# An antibody Fv against ribosomal protein uS11

The target was the bacterial small ribosomal subunit protein uS11.

Target sequence: MSSGVLNIQATFNNTIVTLADKDGNVIASSSSGSMGFKGTKKGTPFAASKVGDFIGEKAQAMGIKEVEAVIRGVGPGRESALRSFMGKGIEITAILDTTPVPHNGPKPKKRRRV

Starting Fv, with heavy (HC) and light (LC) chains each numbered sequentially: VH: QVQLQQSGAELVKPGASVKLSCKASGYNIALYFMYWVKQRPGQGLEWIGEIFPFSDNTNFNEKFKSKATLTVDKSSSTAYMQLSSLTSEDSAVYYCTRQGPFQYWGQGTLVTVSA VL: DIQMTQSPASLSVSVGETVTITCRASENIFSNLAWYQQKQGKSPQLLVYAANNLADGVPSRFSGSGSGTQYSLKINSLQSEDFGSYYCQHYDETPYTFGGGTKLEIK

Backbone model:
Amino acid sequence: MSSGVLNIQATFNNTIVTLADKDGNVIASSSSGSMGFKGTKKGTPFAASKVGDFIGEKAQAMGIKEVEAVIRGVGPGRESALRSFMGKGIEITAILDTTPVPHNGPKPKKRRRV
Amino acid sequence: QVQLQQSGAELVKPGASVKLSCKASGYNIALYFMYWVKQRPGQGLEWIGEIFPFSDNTNFNEKFKSKATLTVDKSSSTAYMQLSSLTSEDSAVYYCTRQGPFQYWGQGTLVTVSA
Amino acid sequence: DIQMTQSPASLSVSVGETVTITCRASENIFSNLAWYQQKQGKSPQLLVYAANNLADGVPSRFSGSGSGTQYSLKINSLQSEDFGSYYCQHYDETPYTFGGGTKLEIK
Repeated sequence: MSSGVLNIQATFNNTIVTLADKDGNVIASSSSGSMGFKGTKKGTPFAASKVGDFIGEKAQAMGIKEVEAVIRGVGPGRESALRSFMGKGIEITAILDTTPVPHNGPKPKKRRRV
Repeated sequence: QVQLQQSGAELVKPGASVKLSCKASGYNIALYFMYWVKQRPGQGLEWIGEIFPFSDNTNFNEKFKSKATLTVDKSSSTAYMQLSSLTSEDSAVYYCTRQGPFQYWGQGTLVTVSA
Repeated sequence: DIQMTQSPASLSVSVGETVTITCRASENIFSNLAWYQQKQGKSPQLLVYAANNLADGVPSRFSGSGSGTQYSLKINSLQSEDFGSYYCQHYDETPYTFGGGTKLEIK
């Protein structure tokens, strides 16, 4: 397979990165915690960058050429993980921010895929 | 094919500001980090900073944080760098380049600061 | 900030020789390292990314290696078109600093 979906979930205390195929089947998944970061370090941009590096290496090894990125959460690692993943030479075709609105505020409009 | 086309050479006076442009074609500028690099004549390369046009977030080398401002106009697919309070130390060639992979560079813009 | 120490600063060598340029990072950069060639008057051109991946169109006489804090660019059987300046750059954590450069001159 040459394309996939990259899911990045970033909270204050963790960053989770999941690579899936077009049907939603998980190919690889990792997190700051599973990479060995502990406590408040799990939520850092550095920890997120190491998760992105790991998943990017898996994508490269499997011949994935491009992904759509789906980002959720407001944690500090959300862009760091994406940046590190891209450093493995995989193209990005779309970015969708699916961060929920947790209170009575208006629902954010979702960006369309390109 | 991906191209980054930079604006032409600038001759400016000390204390002024200059705004350099980098027009992207062949890809969606919103999806990739863009960063800028300085090279003084006959010298090495210095990383200035980056912008992620999807979010407009920027990061800078501390050395340039008060010197450079980065923006993107997504509708024209053009990234900009403004350099303020110019001195002779700012005379250099400035490059834009797209992060990931790092194979696309603009041709460079020469800025000369002269009284 | 992560410091990149590149050596040597210059080399004068003959066509056909093998050249090795090194970069040392002040802390682990996890193979997030690129090598560039810059001809006089031109923008840098990517040779290697992720420490050991050749960019498209780069001749196989170029190779990158290393991990952790120590990285190398090797040019086997140097050709006359290979002279110019070479730079390493890390892209692990911002700022993405460059090595000081290596000027490669043909003897």

Every structure and every effect on binding described here was computed rather than measured.

## CDR-H2 and CDR-L3

With HC Ser55Asp and LC Asp92Pro, predicted affinity stood below that of the starting design, the first parent. In CDR-H2, HC Ser55 had hydrogen-bonded to target Glu79. Aspartate formed a salt bridge with target Arg78 but put a negative charge beside Glu79. In CDR-L3, LC Asp92 had paired with target Lys50, despite lying near target Asp53. Proline traded that bridge for packing on target Arg83 and Ser84, and LC Tyr96 stopped packing on Arg83. Either the new repulsion or the lost bridge could have been costly.

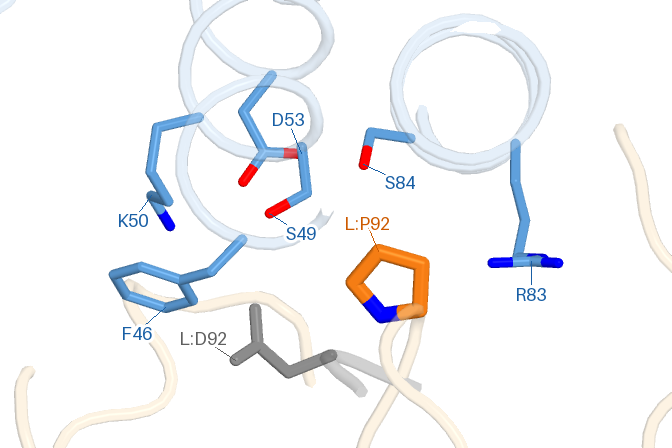
LC Asp92Pro near target Lys50, Asp53, Arg83 and Ser84, with the old side chain gray, the new one orange and target residues blue. These views use one predicted model apiece and draw its polar contacts as dashes; some don't hold up in repeat predictions, and the text doesn't count them.

The variant with HC Ser55Tyr and HC Phe102Met was predicted to bind better and became the parent. Tyrosine gave up serine's bond to target Glu79, but lay against target Ile71, Arg78 and Glu79 and hydrogen-bonded to Asp97. HC Phe33 and Phe54 gained packing on target Glu79 and Asp97, respectively, while HC Asn57 lost its packing on Glu79. Neither residue at HC 102 made steady contact, so tyrosine was the likelier contributor: its ring can cover the nonpolar stems of charged residues while its hydroxyl bonds.

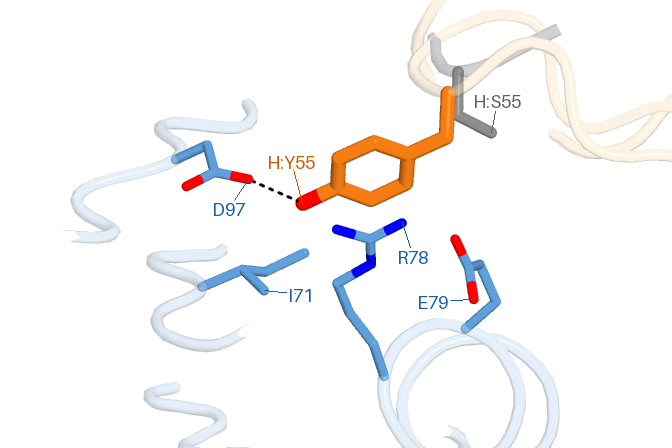
HC Ser55Tyr with target Ile71, Arg78, Glu79 and Asp97.

For this binder, LC Tyr91Arg with LC Asp92His greatly hindered modelled binding. LC Tyr91 had rested on target Gly87 and hydrogen-bonded to its backbone, whereas arginine found no steady partner. Histidine packed on target Phe46 but gave up the Lys50 salt bridge. The losses reached the other chain, including the bridge from HC Arg98 to target Glu91, which suggests that these CDR-L3 residues helped seat the whole Fv.

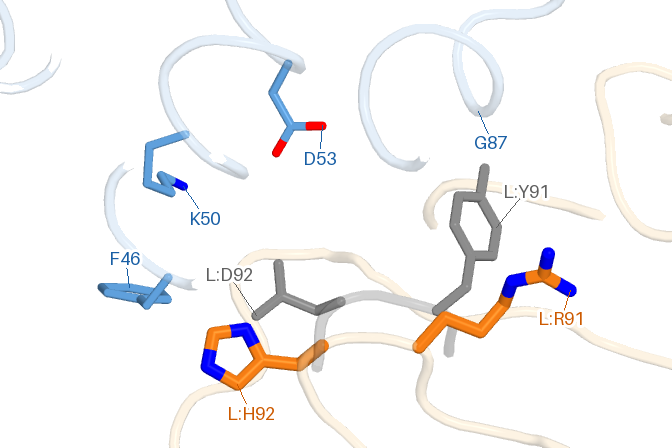
LC Tyr91Arg and Asp92His with target Phe46, Lys50, Asp53 and Gly87.

## Around target Lys50, Gly89 and Glu79

After LC Phe30Gln and LC Tyr49Asp, predicted affinity fell far below the parent's. LC Phe30, in CDR-L1, had lain against target Lys50, and the framework residue LC Tyr49 against target Lys88 and Gly89. The variant could not be placed on the target with confidence, so its contacts were unknown. Replacing both rings with polar groups plausibly removed too much packing surface.

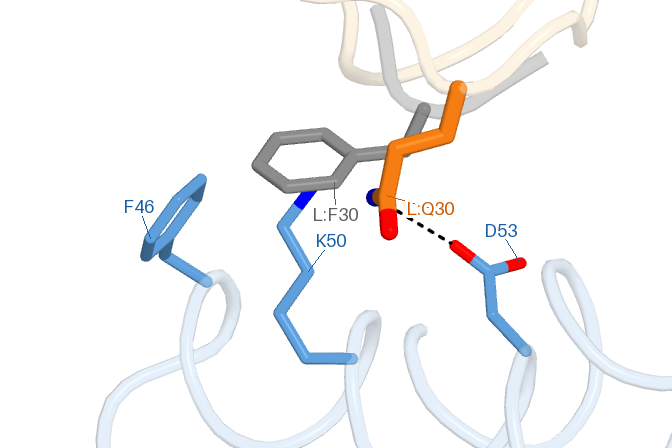
LC Phe30Gln with target Phe46, Lys50 and Asp53.

The HC Pro101Asn and LC Asn53His variant bound worse in the prediction. In CDR-H3, asparagine kept proline's packing on target Gly89, bonded to its backbone and also touched Glu91. In CDR-L2, histidine kept the hydrogen bond to target Gln60 and added packing. These local gains did not explain the result. Elsewhere, however, HC Leu31 left target Ile92 and HC Phe33 left target Glu79, perhaps because proline had been holding its loop in shape.

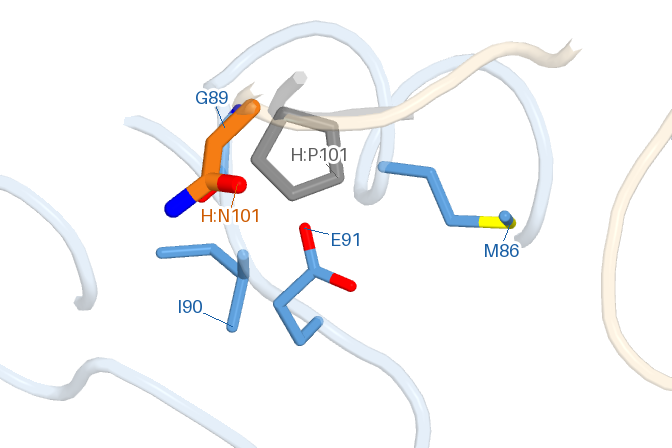
HC Pro101Asn with target Met86, Gly89, Ile90 and Glu91.

Together, HC Asn57Ser and HC Gln103Lys helped predicted binding, and both were carried forward. HC Asn57 had only grazed target Glu79, while the shorter serine hydrogen-bonded to it. HC 103 had no steady contact before or after. A small hydroxyl may have fitted well near HC Tyr55, though an indirect effect of the lysine could not be excluded.

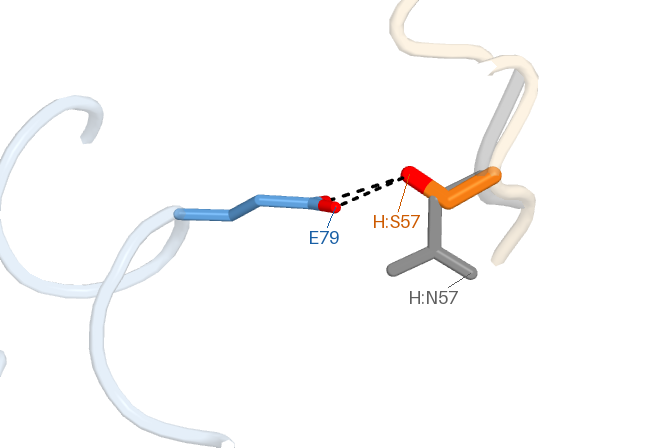
HC Asn57Ser beside target Glu79.

## The target helix bearing Arg78, Glu79 and Arg83

With HC Tyr55Pro and LC Thr94Ser, computed affinity stood far below the parent's. Proline just brushed target Glu79, abandoning tyrosine's contacts with Ile71, Arg78 and Asp97. HC Phe33 gained packing on target Met86, but HC Leu31 and Gln99 lost theirs on target Ile92 and Arg83. LC 94 made no steady contact either way, so losing the ring, and perhaps straining CDR-H2, was the likelier cause.

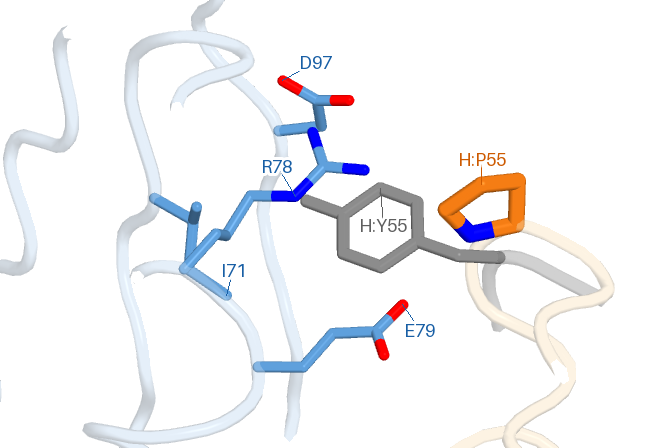
HC Tyr55Pro with target Ile71, Arg78, Glu79 and Asp97.

The variant carrying HC Met34Leu and LC Thr94Leu was expected to bind better, and it took over as parent. LC Leu94 packed on target Arg83, which threonine had not steadily reached, while LC Tyr96 lost its packing and hydrogen bond there. Leucine is a reasonable partner for arginine's hydrocarbon stem. HC 34 stayed out of contact, but its neighbor HC Phe33 gained packing on target Met86, so either swap might have contributed.

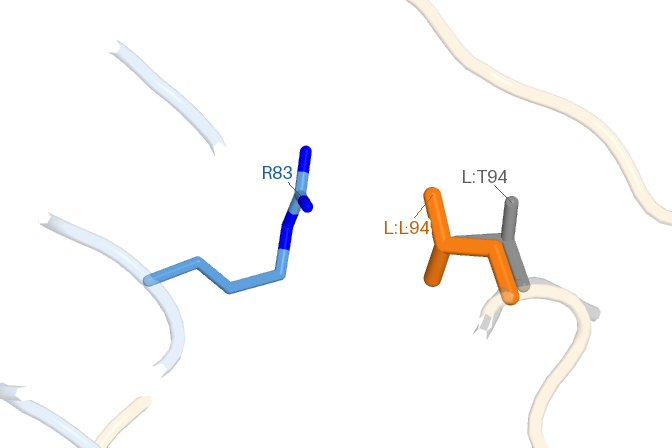
LC Thr94Leu beside target Arg83.

Combining LC Phe30Leu with LC Leu94Val hindered predicted binding. Leucine at LC 30 still packed on target Lys50, though it offered no flat aromatic face. The shorter valine at LC 94 had no steady hold on target Arg83, and LC Tyr96 resumed packing there. Both swaps shrank a nonpolar side chain, and their effects could not be separated.

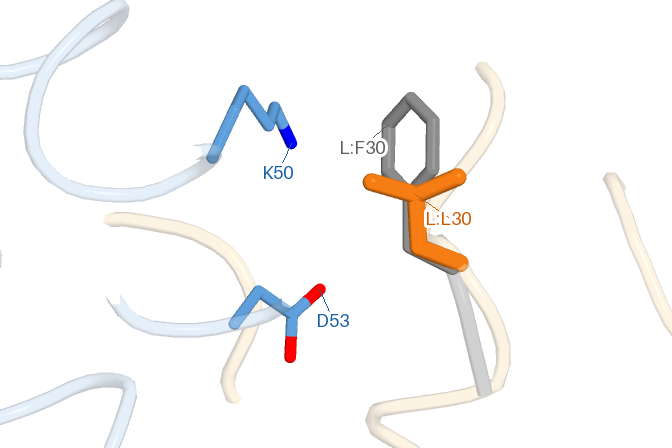
LC Phe30Leu with target Lys50 and Asp53.

## CDR-H1, CDR-H2 and CDR-L1

After HC Tyr32Trp and HC Ser57His, modelled affinity was lower than the parent's. In CDR-H1, HC Tyr32 had packed on target Met86 and Ile92 and hydrogen-bonded to Glu91 and the Ile92 backbone. Tryptophan packed on all of these but made neither bond. Histidine kept serine's bond to target Glu79 and added packing, while LC Tyr49 and Asn53 lost contacts with target Gly89 and Gln60. A larger ring probably could not make up for tyrosine's hydrogen bonds.

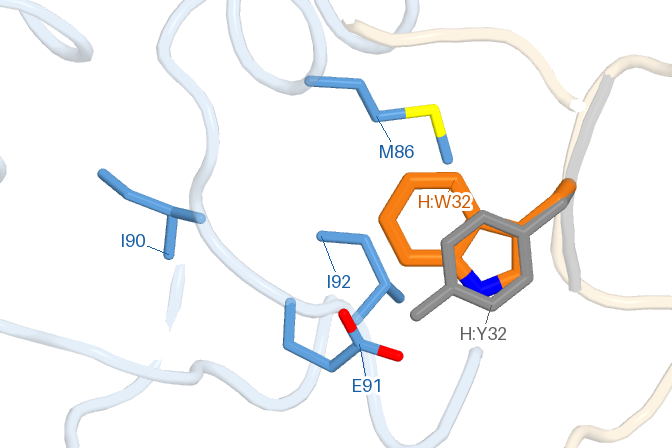
HC Tyr32Trp with target Met86, Ile90, Glu91 and Ile92.

The HC Tyr55Arg and LC Phe30Arg variant was predicted to bind worse. HC Arg55 bridged to target Asp97 and packed on Arg78, but lost tyrosine's packing on Ile71 and Glu79 and brought positive charge near Arg78 and Arg112. LC Arg30 still touched target Lys50, bonded to Ser49 and bridged to Asp53, yet LC Asp92 lost its bridge to Lys50. On a surface of mixed charge, each new salt bridge seemed to carry a price.

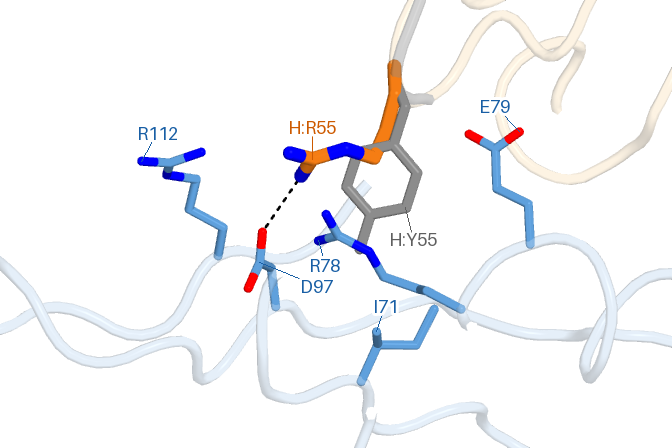
HC Tyr55Arg with target Ile71, Arg78, Glu79, Asp97 and Arg112.

For this binder, HC Phe33Trp with HC Tyr55Met weakened computed binding. Tryptophan kept phenylalanine's contacts with target Glu79, Arg83 and Met86 and added Leu82. Methionine stayed on target Arg78 and Glu79 but missed Ile71 and the Asp97 hydrogen bond. LC Asn32 also lost its bond to target Lys88, and LC Leu94 left target Arg83. Nonpolar bulk alone appeared insufficient at HC 55, although crowding by tryptophan was also possible.

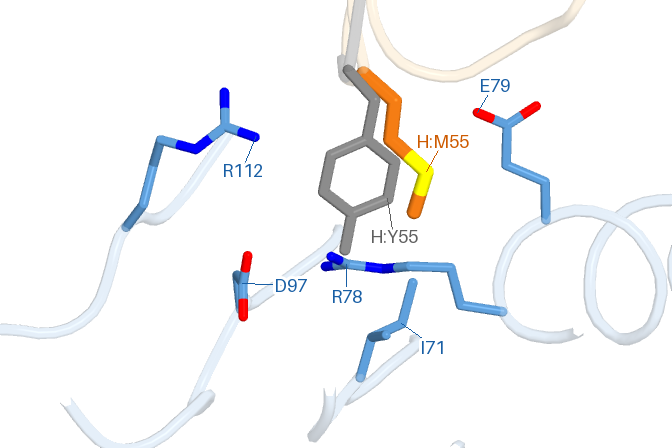
HC Tyr55Met with target Ile71, Arg78, Glu79, Asp97 and Arg112.

## Along the target helix from Glu79 to Lys88

With HC Ser57Gly and HC Gln99Ser, predicted affinity stood about level with that of the parent, which was retained. Glycine lost serine's hydrogen bond to target Glu79. HC Gln99 had bonded to the backbone of target Arg83 and packed on Met86, whereas serine only skimmed Met86. Neither bond seemed essential, a caution against crediting the earlier gain to HC Ser57's hydrogen bond alone.

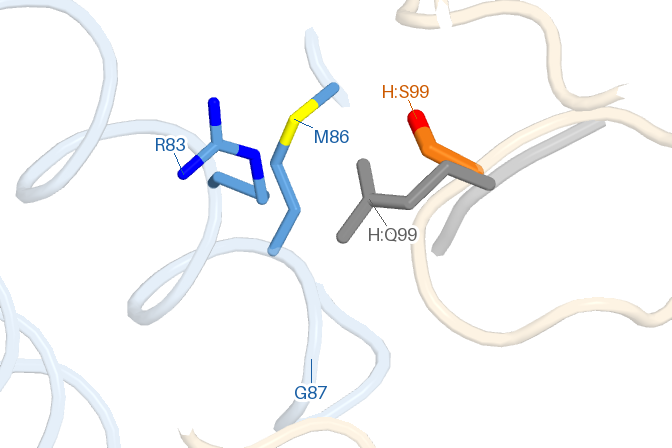
HC Gln99Ser with target Arg83, Met86 and Gly87.

The LC Ala50Gln and LC Leu94Gln variant bound about the same in the model and was not kept. LC Ala50 had hardly reached target Gly87, while glutamine packed on Gly87 and Lys88 and bonded to both. Meanwhile, LC Tyr91, Asn32 and Asn53 lost their bonds to target Gly87, Lys88 and Gln60, and LC Gln94 made only faint contact with target Arg83. Despite some added HC packing, the new contacts apparently just replaced old ones.

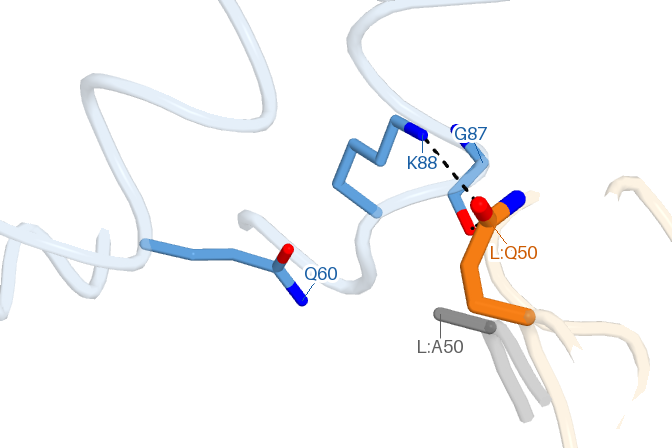
LC Ala50Gln with target Gln60, Gly87 and Lys88.

Pairing HC Tyr55Ser with HC Gln99Asp sharply hindered predicted binding. Serine restored the original bond to target Glu79 but gave up tyrosine's packing and its bond to Asp97. Aspartate kept none of glutamine's contacts with target Arg83 and Met86. Since HC 99 had tolerated losing most of those contacts, the missing tyrosine was the main suspect, though a negative charge at HC 99 may have added to the cost.

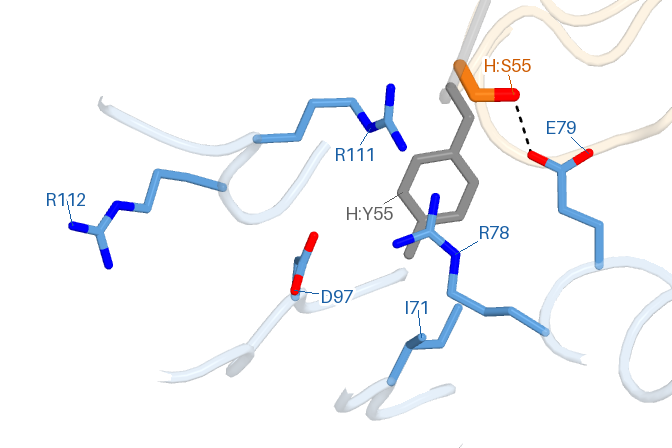
HC Tyr55Ser with target Ile71, Arg78, Glu79, Asp97, Arg111 and Arg112.

After HC Phe33Tyr and HC Phe52Leu, expected affinity stood below the parent's. Tyrosine preserved the packing at HC 33 and added a hydrogen bond to target Glu79. HC Phe52 had covered target Glu79, Leu82 and Ile95, but leucine lost Ile95 and scarcely met the others. LC contacts with target Gly89 and Gln60 also disappeared. The lost hydrophobic packing probably outweighed the new bond.

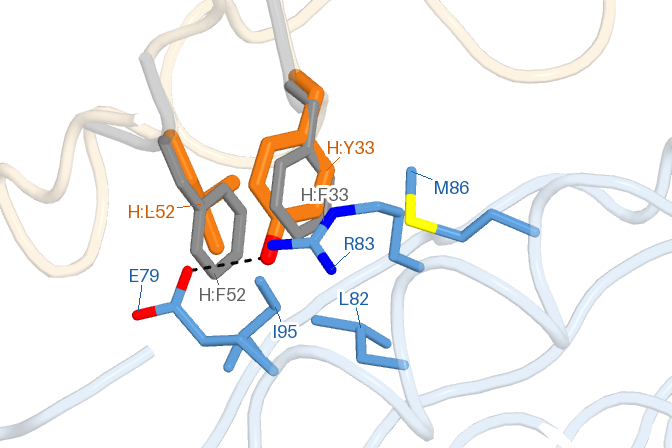
HC Phe33Tyr and Phe52Leu with target Glu79, Leu82, Arg83, Met86 and Ile95.

The variant with HC Glu50Trp and LC Tyr96Arg was predicted to bind far worse. HC Glu50 had formed a salt bridge with target Arg83, which tryptophan only grazed. LC Tyr96 had lightly touched the same residue, and arginine made no steady contact. The Fv shifted on the target, losing the contacts of LC Asn53 with target Gln60 and LC Leu94 with target Arg83. Removing an acid while adding bulk and positive charge likely spoiled the site that received Arg83.

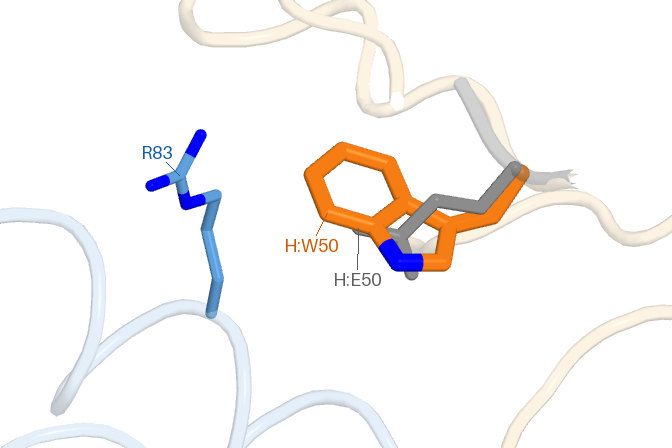
HC Glu50Trp beside target Arg83, with the old binder laid onto the new pose.

For this binder, HC Gln99Ser with HC Gly100Pro was roughly neutral for predicted binding, and the parent stayed. Serine again lost the backbone bond to target Arg83 and most contact with Met86. Glycine had sat loosely near target Met86, Gly89 and Glu91, whereas proline packed on Arg83, Met86 and Gly87. LC Leu94 lost its packing on target Arg83, so gains and losses may have cancelled.

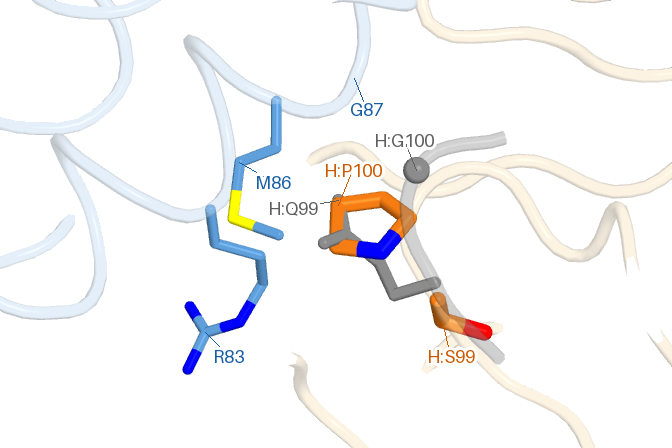
HC Gln99Ser and Gly100Pro with target Arg83, Met86 and Gly87.

## The whole interface

The best design carried HC Met34Leu, Ser55Tyr, Asn57Ser, Phe102Met and Gln103Lys, plus LC Thr94Leu. It had a confidently modelled interface and was predicted to bind far better than the starting Fv.

Final sequences: VH: QVQLQQSGAELVKPGASVKLSCKASGYNIALYFLYWVKQRPGQGLEWIGEIFPFYDSTNFNEKFKSKATLTVDKSSSTAYMQLSSLTSEDSAVYYCTRQGPMKYWGQGTLVTVSA VL: DIQMTQSPASLSVSVGETVTITCRASENIFSNLAWYQQKQGKSPQLLVYAANNLADGVPSRFSGSGSGTQYSLKINSLQSEDFGSYYCQHYDELPYTFGGGTKLEIK

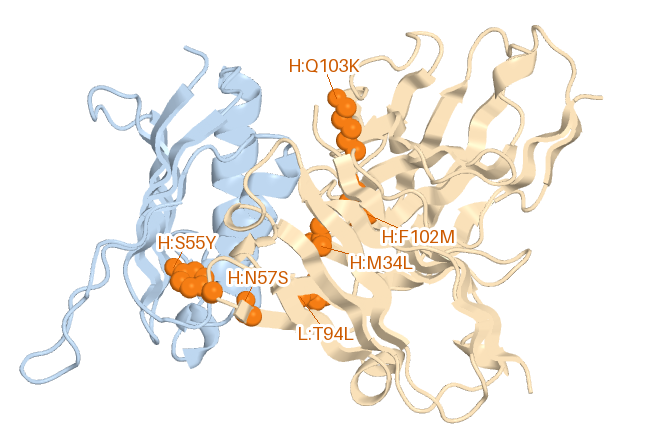
The final complex, with the target pale blue, the binder pale orange and side chains that differ from the start as orange spheres.

Because swaps came in pairs, each position's preference remained an inference. The predictions most consistently favored tyrosine at HC 55, lying across target Ile71, Arg78 and Glu79 and bonding to Asp97. They also favored phenylalanine at HC 33 and HC 52 over the patch around target Leu82, Met86 and Ile95, tyrosine at HC 32 bonding to target Glu91 and Ile92, and an acid at HC 50 facing target Arg83.

On the LC, they favored rings at 30, 49 and 91, against target Lys50, Lys88 and Gly87 respectively, with aspartate at 92 to pair with target Lys50. Leucine suited LC 94, though its contact appeared replaceable, and HC 57 and HC 99 tolerated small neutral residues.

The changes to avoid, by these predictions, were placing a charge at HC 55 among the target's mixed charges, bringing positive charge toward target Arg83, and giving up well-seated rings or salt bridges for new contacts that displaced existing ones.